# A nanobody against an AAA+ ATPase domain-containing protein from Coriobacteriia

Target sequence: MVGYEPCGCPGAERERQEADREEAERGAREDAERRRRAYERAGIKPRFAGAESPMAAGVMEGVRRGRGAYIFGPVGTGKSHLASAVARMAVDEGMRVRVTDMPGIIARLKGTFGTQASEEDVLAGLSRCGLLVIDDLGKEPPTDWTLTQVFRVINDRYETMRPVVVTSQYDLKALGGRLSRNGDVDTALAIVSRLSEMCAKHEMRGADRRLHVQG

Starting nanobody (VHH) sequence: EVQLVESGGGLVQPGGSLRLSCAASGFRFDFFFMSWVRQAPGKGLEWVATIDVEGKSTDYVDSVQGRFTISRDNAKKSLYLQMNSLRAEDTAVYYCARGGLWPSVEGLRFLKRGQGTLVTVSS

The two are predicted to dock like this:
């Protein structure tokens, strides 16, 4: 009825304890590597793989409920760091995350030309992921075609209550001007209107690092 | 408040089939990768399969490739595992898990997962 333990020797116990420790350490290294690959697949750049921010938890709470964030302010104030910290948290929780920028969206869409891949499949990947991060929106004025594609993605996420996190040098009013410089004012204003409704606003300030959070 | 409830386990002969189900609640189900993991008697947790948010992209551990099919129904907030050509080595408690992009045995301990459903493959 009671089974035997084969050996209780001090040397056998020490070897068992060391083997258990080595397995735990190997598991931790494998987890870190899997997380690194998951971040890379999501589009989180290596520079931001360890990103943390005190604001990230609050933004992530909204993301879980389908509310995005519009993070704006001057270059070098930590916008991409905050957005990446949120993206990392979302990946760690198991969300399908896409971190991209306007050139990346254009490149993915143009990559379907002359292939069997469809533009609609690319757009669906951006529209239906759990979290979409668009970094540095408004940096360069988009073409009308590009603006229309971005509107399709943002509008679908708006209608399905899927969050978008956007970083920009421009507040939302100024963003409208940047997006419409090439003439499509109506689409630009529609994008801004959707972002204004979907997103909590987070103004980033220079060296003082104080953040304005709009609930 | 995340809740995952597995069902559909049971006793089946080698070569047989079972379909497992998982009911999810307390979170936006369609935001997340979903996975099946399993634990054979006396063994650690093993990742089995993962499915993308729309169900279009799937991945499987080599030992079940071609025999198991993961699927999801986002309208019903449900995850499924169709298991065909079952073998004795598939005997395990099967867990529905949120996320689980191929974590190690140590990482699998921390997944949000349900209580599991037992699958026994035996003559």
């Amino acid at each position: 009825m009671v089974g035997y333990e084969p050996c209780g020797c001090p040397g056998a116990e020490r070897e068992r304890q060391e083997a258990d420790r080595e397995e735990a350490e190997r598991g931790a290294r494998e987890d870190a590597e899997r997380r690194r690959r998951a971040y890379e697949r999501a589009g989180i750049k290596p520079r931001f793989a360890g990103a943390e921010s005190p604001m990230a938890a609050g933004v992530m709470e909204g993301v879980r409920r389908g509310r995005g964030a519009y993070i704006f302010g001057p270059v070098g104030t930590g916008k991409s760091h905050l957005a990446s910290a949120v993206a990392r948290m979302a990946v760690d929780e198991g969300m399908r995350v896409r971190v991209t920028d306007m050139p990346g969206i254009i490149a993915r869409l143009k990559g379907t030309f002359g292939t069997q891949a469809s533009e609609e499949d690319v757009l669906a990947g951006l529209s239906r992921c759990g979290l979409l991060v668009i970094d540095d929106l408004g940096k360069e004025p988009p073409t009308d075609w590009t603006l229309t594609q971005v509107f399709r993605v943002i509008n679908d996420r708006y209608e399905t209550m899927r969050p978008v996190v956007v970083t920009s040098q421009y507040d939302l009013k100024a963003l409208g001007g940047r997006l419409s410089r090439n003439g499509d004012v109506d689409t630009a204003l529609a994008i801004v209107s959707r972002l204004s409704e979907m997103c909590a606003k987070h103004e980033m300030r220079g060296a003082d690092r104080r953040l304005h959070v709009q609930g | 408040e995340v809740q995952l409830v597995e069902s559909g386990g049971g006793l089946v002969q080698p070569g047989g089939s079972l379909r497992l189900s998982c009911a999810a609640s307390g979170f936006r189900f369609d935001f997340f990768f979903m996975s099946w993991v399993r634990q054979a008697p006396g063994k650690g947790l093993e990742w089995v399969a993962t499915i993308d948010v729309e169900g279009k992209s799937t991945d499987y551990v080599d030992s079940v490739q071609g025999r198991f099919t993961i699927s999801r129904d986002n309208a019903k907030k449900s995850l499924y595992l169709q298991m065909n050509s079952l073998r004795a080595e598939d005997t395990a408690v099967y867990y529905c898990a949120r996320g689980g992009l191929w974590p190690s045995v140590e990482g699998l301990r921390f997944l949000k997962r349900g209580q599991g459903t037992l699958v026994t493959v035996s003559s």

The site on the target combines a helical stretch, including Asp31, Arg34 and Arg35, with a patch around Arg64, Glu93 to Arg96, and Thr160 to Pro163. The binder's CDR3 loop faces the helix, CDR1 covers the patch, and CDR2 lies beside target Arg96. Residues are numbered sequentially along each chain, not by an antibody scheme. Every structure and binding outcome here is computed rather than measured.

## Design 1: D30Q

Asp30 in CDR1 forms a salt bridge with target Arg162. The predicted interaction made by the D30Q variant loses strength against the running best, here the starting design.

Gln30 only grazes Arg162, and binder Arg28 trades its hydrogen bonds to the backbone of target Thr160 and Met161 for one to that of Arg65. Either change could explain the loss. Asp30 stays.

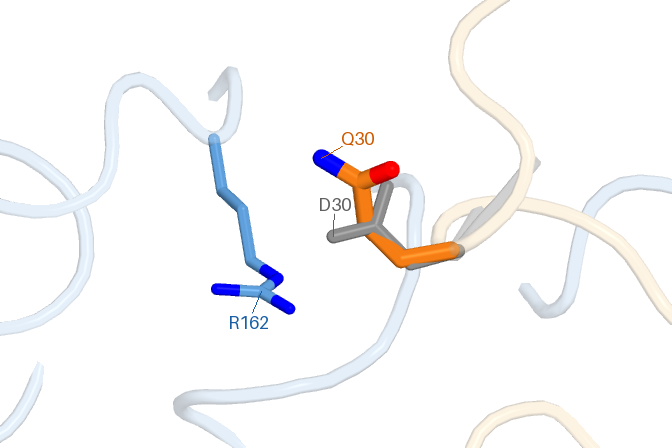
D30Q beside target Arg162, with the old side chain gray, the new one orange and target residues blue. In every panel, a dashed line is a polar contact in that particular model; the text follows the consensus of the predictions, so the two can differ.

## Design 2: S104N

Ser104 in CDR3 rests on target Gly27 and hydrogen-bonds to Asp31. Once S104N is introduced, the modelled interaction persists essentially unaltered.

Asn104 merely brushes the helix, which suggests that the serine's hydrogen bonds add little. Ser104 stays.

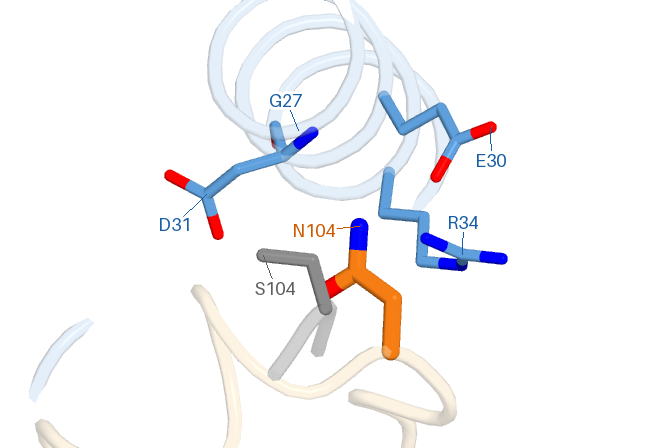
S104N with target Gly27, Glu30, Asp31 and Arg34.

## Design 3: F31T

Phe31 in CDR1 nestles among target Gly66, Met95, Gly130, Arg162 and Pro163. F31T is predicted to hurt binding severely.

Thr31 keeps a backbone hydrogen bond with target Arg96 but packs only against Gly130, and the binder shifts. Threonine is probably too short and polar to cover this surface. The mutation is dropped.

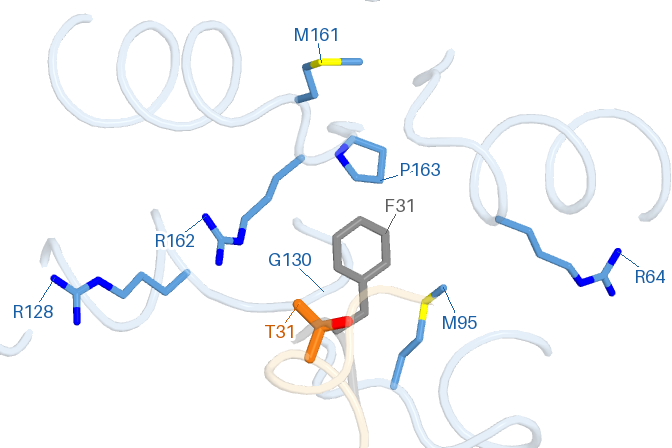
F31T with target residues including Met95, Gly130, Arg162 and Pro163.

## Design 4: V53D

Val53 in CDR2 lies against target Arg96. The predicted interaction made by the V53D variant gains strength over the running best.

Asp53 forms a salt bridge with Arg96. Pairing the charges apparently outweighs some contacts lost in CDR1, and this design becomes the running best.

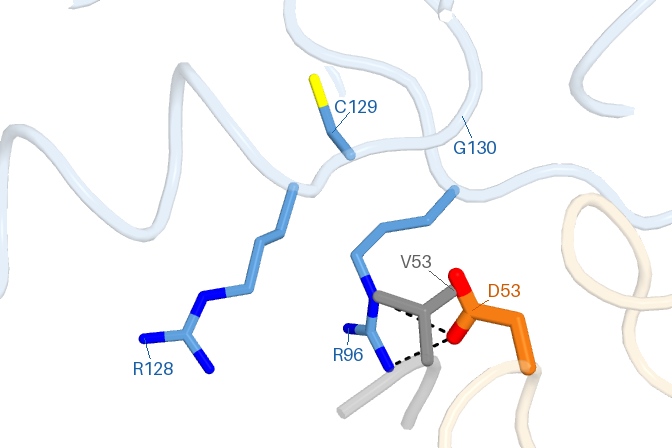
V53D with target Arg96, Arg128, Cys129 and Gly130.

## Design 5: R28E and F33M

In CDR1, Arg28 touches target Arg65 and hydrogen-bonds to the backbone of Thr160 and Met161, while binder Phe33 meets target Gly94 and Arg96. Once R28E and F33M are introduced, the computed interaction weakens sharply.

Glu28 lacks the arginine's hydrogen-bond donors and only skims target Arg64. Met33 holds Gly94 but leaves Arg96. The two effects cannot be separated, and neither mutation is kept.

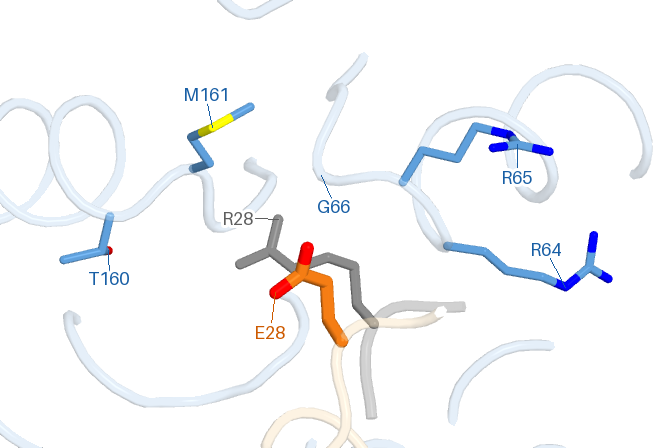
R28E with target Arg64, Arg65, Gly66, Thr160 and Met161.

## Design 6: L101I

Leu101 in CDR3 makes only glancing contact with target Arg34 and Val91. In the prediction, L101I neither helps nor hurts binding appreciably.

Ile101 hardly reaches Arg34, so one loosely engaged side chain seems to replace another. Leu101 stays.

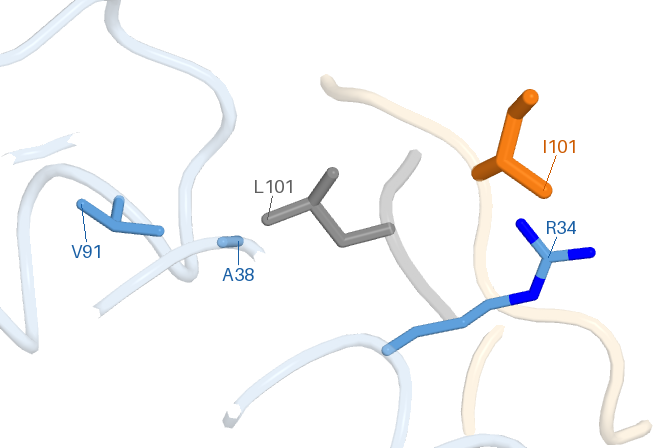
L101I with target Arg34, Ala38 and Val91.

## Design 7: F31Y and F33L

Binder Phe31 now contacts target Arg64, Gly66, Met95, Arg162 and Pro163, and binder Phe33 contacts target Gly94 and Arg96. The predicted interaction made by the variant with F31Y and F33L loses much strength against the running best.

Tyr31 gains a hydrogen bond to the backbone of target Met161 but leaves Arg64, while Leu33 leaves Arg96. This design alone cannot apportion the loss, and both mutations are dropped.

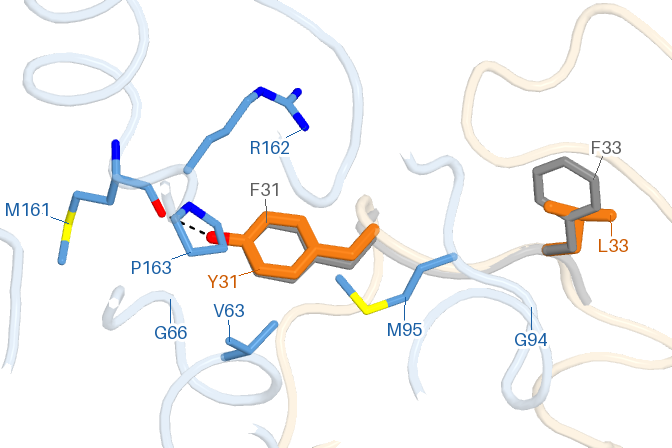
F31Y and F33L with target residues including Gly94, Met95, Met161 and Arg162.

## Design 8: F31Y

Here only binder Phe31 changes, in its seat around target Met95 and Pro163. Once F31Y is introduced, the modelled interaction weakens greatly.

Tyr31 again bonds to the backbone of target Met161, but loses Arg64 and Gly66. Tyrosine alone thus suffices for a large loss, perhaps because accommodating its hydroxyl displaces the ring. Phe31 stays.

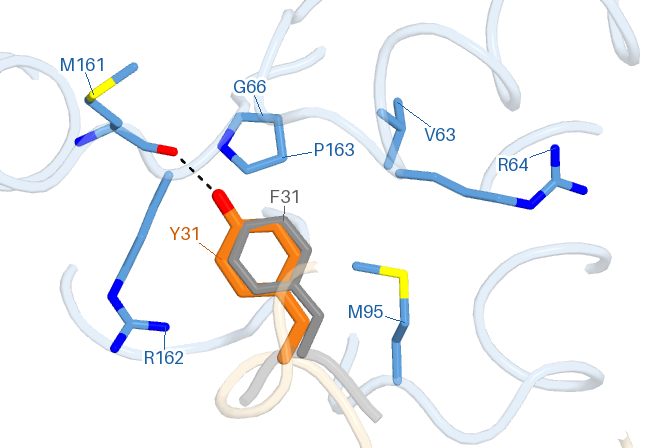
F31Y with target residues including Arg64, Gly66, Met95 and Met161.

## Design 9: F31W

The same Phe31 ring, lying between target Arg64, Met95 and Pro163, is enlarged to an indole. F31W is predicted to hurt binding.

Trp31 keeps the old contacts and adds target Gly130 and a backbone hydrogen bond with Arg96, so its own contacts do not explain the loss. Its bulk may disturb binder Arg28, which loses its bond to target Thr160. The mutation is dropped.

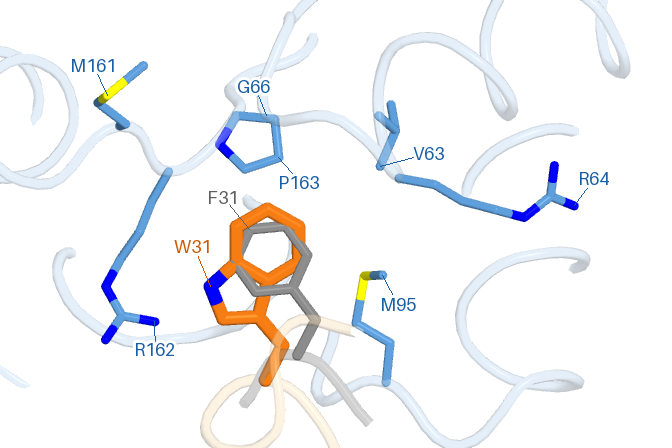
F31W with target residues including Arg64, Met95, Arg162 and Pro163.

## Design 10: G99Q

Gly99 in CDR3 just reaches target Glu93 and Gly94. The computed interaction made by the G99Q variant loses a great deal of strength against the running best.

Gln99 gains a backbone hydrogen bond with Gly94, leaving the result unexplained by contacts. The loop may need glycine's small size or flexibility. Gly99 stays.

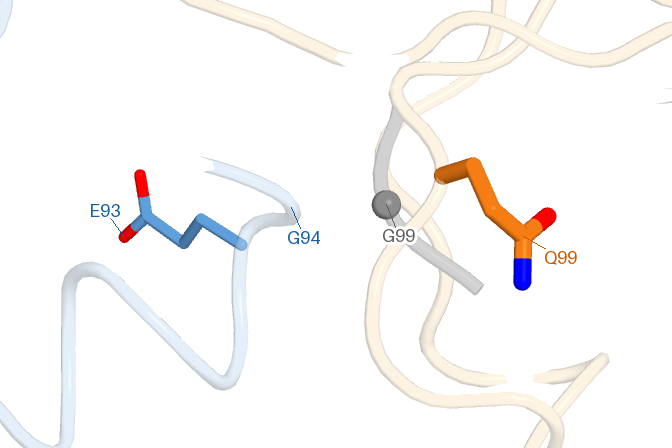
G99Q with target Glu93 and Gly94.

## Design 11: F32K

Phe32 in CDR1 leans on target Glu93 and Met95. Once F32K is introduced, the predicted interaction weakens drastically.

The variant cannot be placed reliably on the target, so its contacts are unknown. A flexible, charged lysine plausibly fails to replace the ring's packing, even with Glu93 nearby. Phe32 stays.

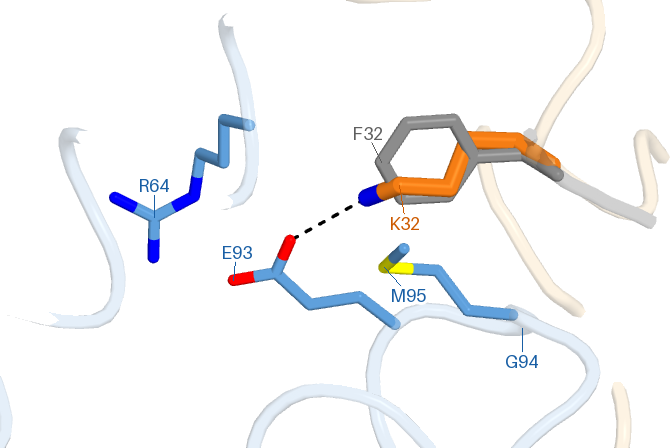
F32K with target Arg64, Glu93, Gly94 and Met95.

## Design 12: P103R

Pro103 in CDR3 sits against target Arg34. P103R is predicted to help binding.

Arg103 still packs against Arg34, despite their like charges, and adds a backbone hydrogen bond to target Asp31. Binder Leu101 also settles onto target Arg34 and Arg35. Replacing proline frees a backbone NH and may let the loop fit the helix better. This design becomes the running best.

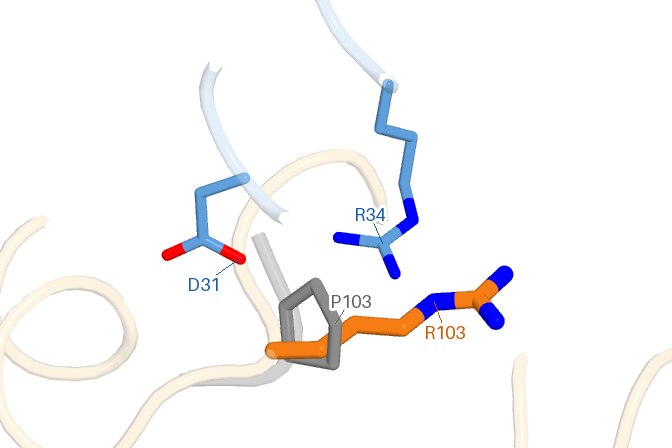
P103R with target Asp31 and Arg34.

## Design 13: F31L and F33S

Binder Phe31 touches target Gly66, Met95, Arg162 and Pro163. Binder Phe33 covers target Gly94 and Arg96, sharing a backbone hydrogen bond with the former. The predicted interaction made by the variant with F31L and F33S gains strength over the running best.

Leu31 exchanges Gly66 for target Gly130, and Ser33 adds a side-chain hydrogen bond to the Gly94 backbone. Binder Glu54 gains a salt bridge with target Arg96, while binder Asp30 loses its bridge to target Arg162. Preserved nonpolar packing plus new polar bonds may explain the gain, though neither mutation is tested alone. Both are carried forward.

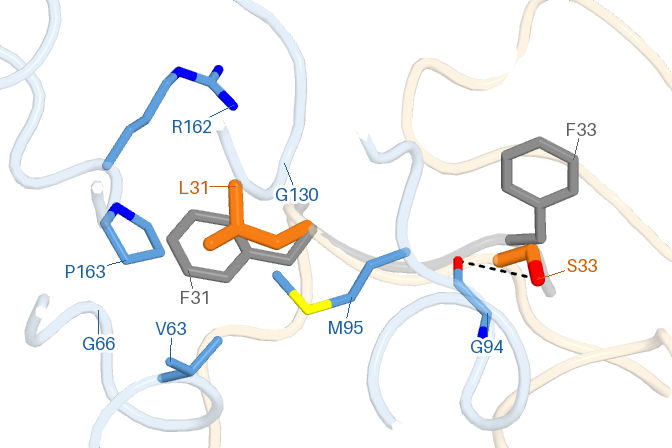
F31L and F33S with target residues including Gly94, Met95, Gly130 and Pro163.

## Design 14: S104H

Binder Ser104 still meets target Gly27 and Asp31. Once S104H is introduced, the modelled interaction remains about as strong.

His104 retains both partners and hydrogen-bonds to target Glu30, but binder Leu101 loses target Ala38 and Val91. The changes may cancel, and Ser104 stays.

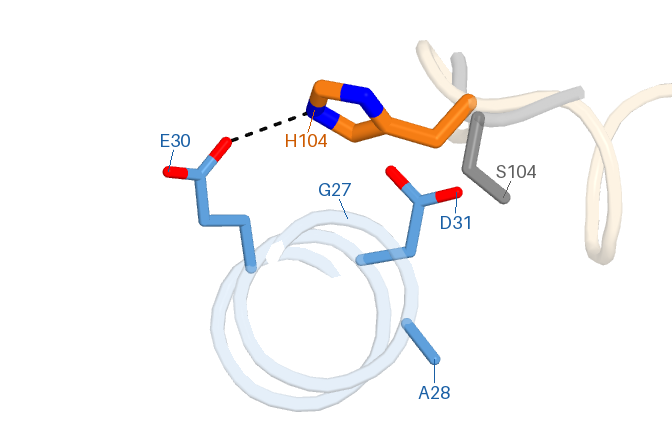
S104H with target Gly27, Ala28, Glu30 and Asp31.

## Design 15: S33Q

Binder Ser33 bonds to target Gly94 through both backbone and side chain. S33Q makes little difference to predicted binding.

Gln33 keeps the backbone bond and lies against Gly94, which perhaps offsets the lost hydroxyl bond. Ser33 stays.

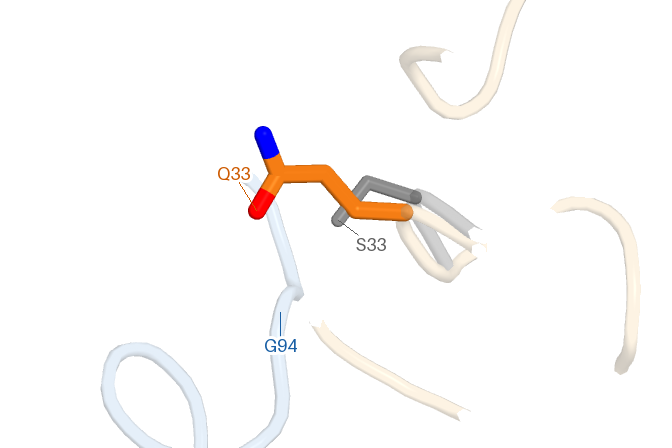
S33Q with target Gly94.

## Design 16: D53E and L101G

Binder Asp53 pairs with target Arg96, while binder Leu101 contacts target Arg34, Arg35, Ala38 and Val91. The predicted interaction made by the variant with D53E and L101G roughly keeps the strength of the running best.

Glu53 preserves the salt bridge. Gly101 gives up the leucine's packing, but binder Trp102 gains a hydrogen bond to the backbone of target Asp92, possibly compensating. Neither mutation is kept.

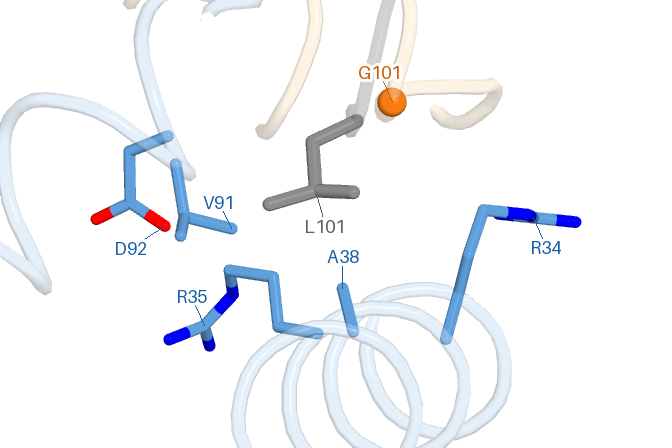
L101G with target Arg34, Arg35, Ala38, Val91 and Asp92.

## The best design: F31L, F33S, V53D and P103R

Design 13 is the best of the series. Its predicted binding is far stronger than that of the starting design, and its interface is modelled with confidence.

Final sequence: EVQLVESGGGLVQPGGSLRLSCAASGFRFDLFSMSWVRQAPGKGLEWVATIDDEGKSTDYVDSVQGRFTISRDNAKKSLYLQMNSLRAEDTAVYYCARGGLWRSVEGLRFLKRGQGTLVTVSS

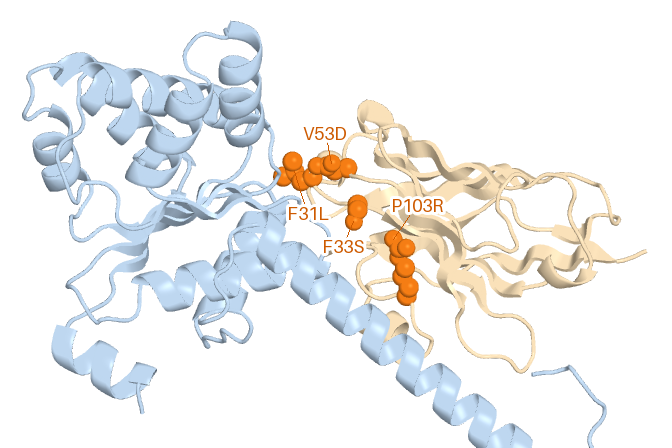
The final complex, with the target pale blue, the binder pale orange and side chains that differ from the start as orange spheres.

## What this target wants from a binder

The predictions favor nonpolar CDR1 side chains around target Met95: phenylalanine at binder position 32, and phenylalanine or leucine at 31, the latter tested only alongside a change at 33. Position 33 bonds to target Gly94 through its backbone and accepts serine or glutamine. Binder Arg28, which reaches the backbone of target Thr160 and Met161, is probably worth keeping.

In CDR2, the predictions favor an acidic residue at 53 facing target Arg96. In CDR3, they favor glycine at 99 and arginine over proline at 103, where the backbone bonds to target Asp31. Positions 101 and 104 tolerate the replacements tried.

They disfavor threonine, tyrosine or tryptophan at binder position 31, lysine at 32, glutamine at 30 or 99, and R28E combined with F33M. Added contacts do not ensure better predicted binding, and at position 31 the size and shape of the side chain appear to matter more.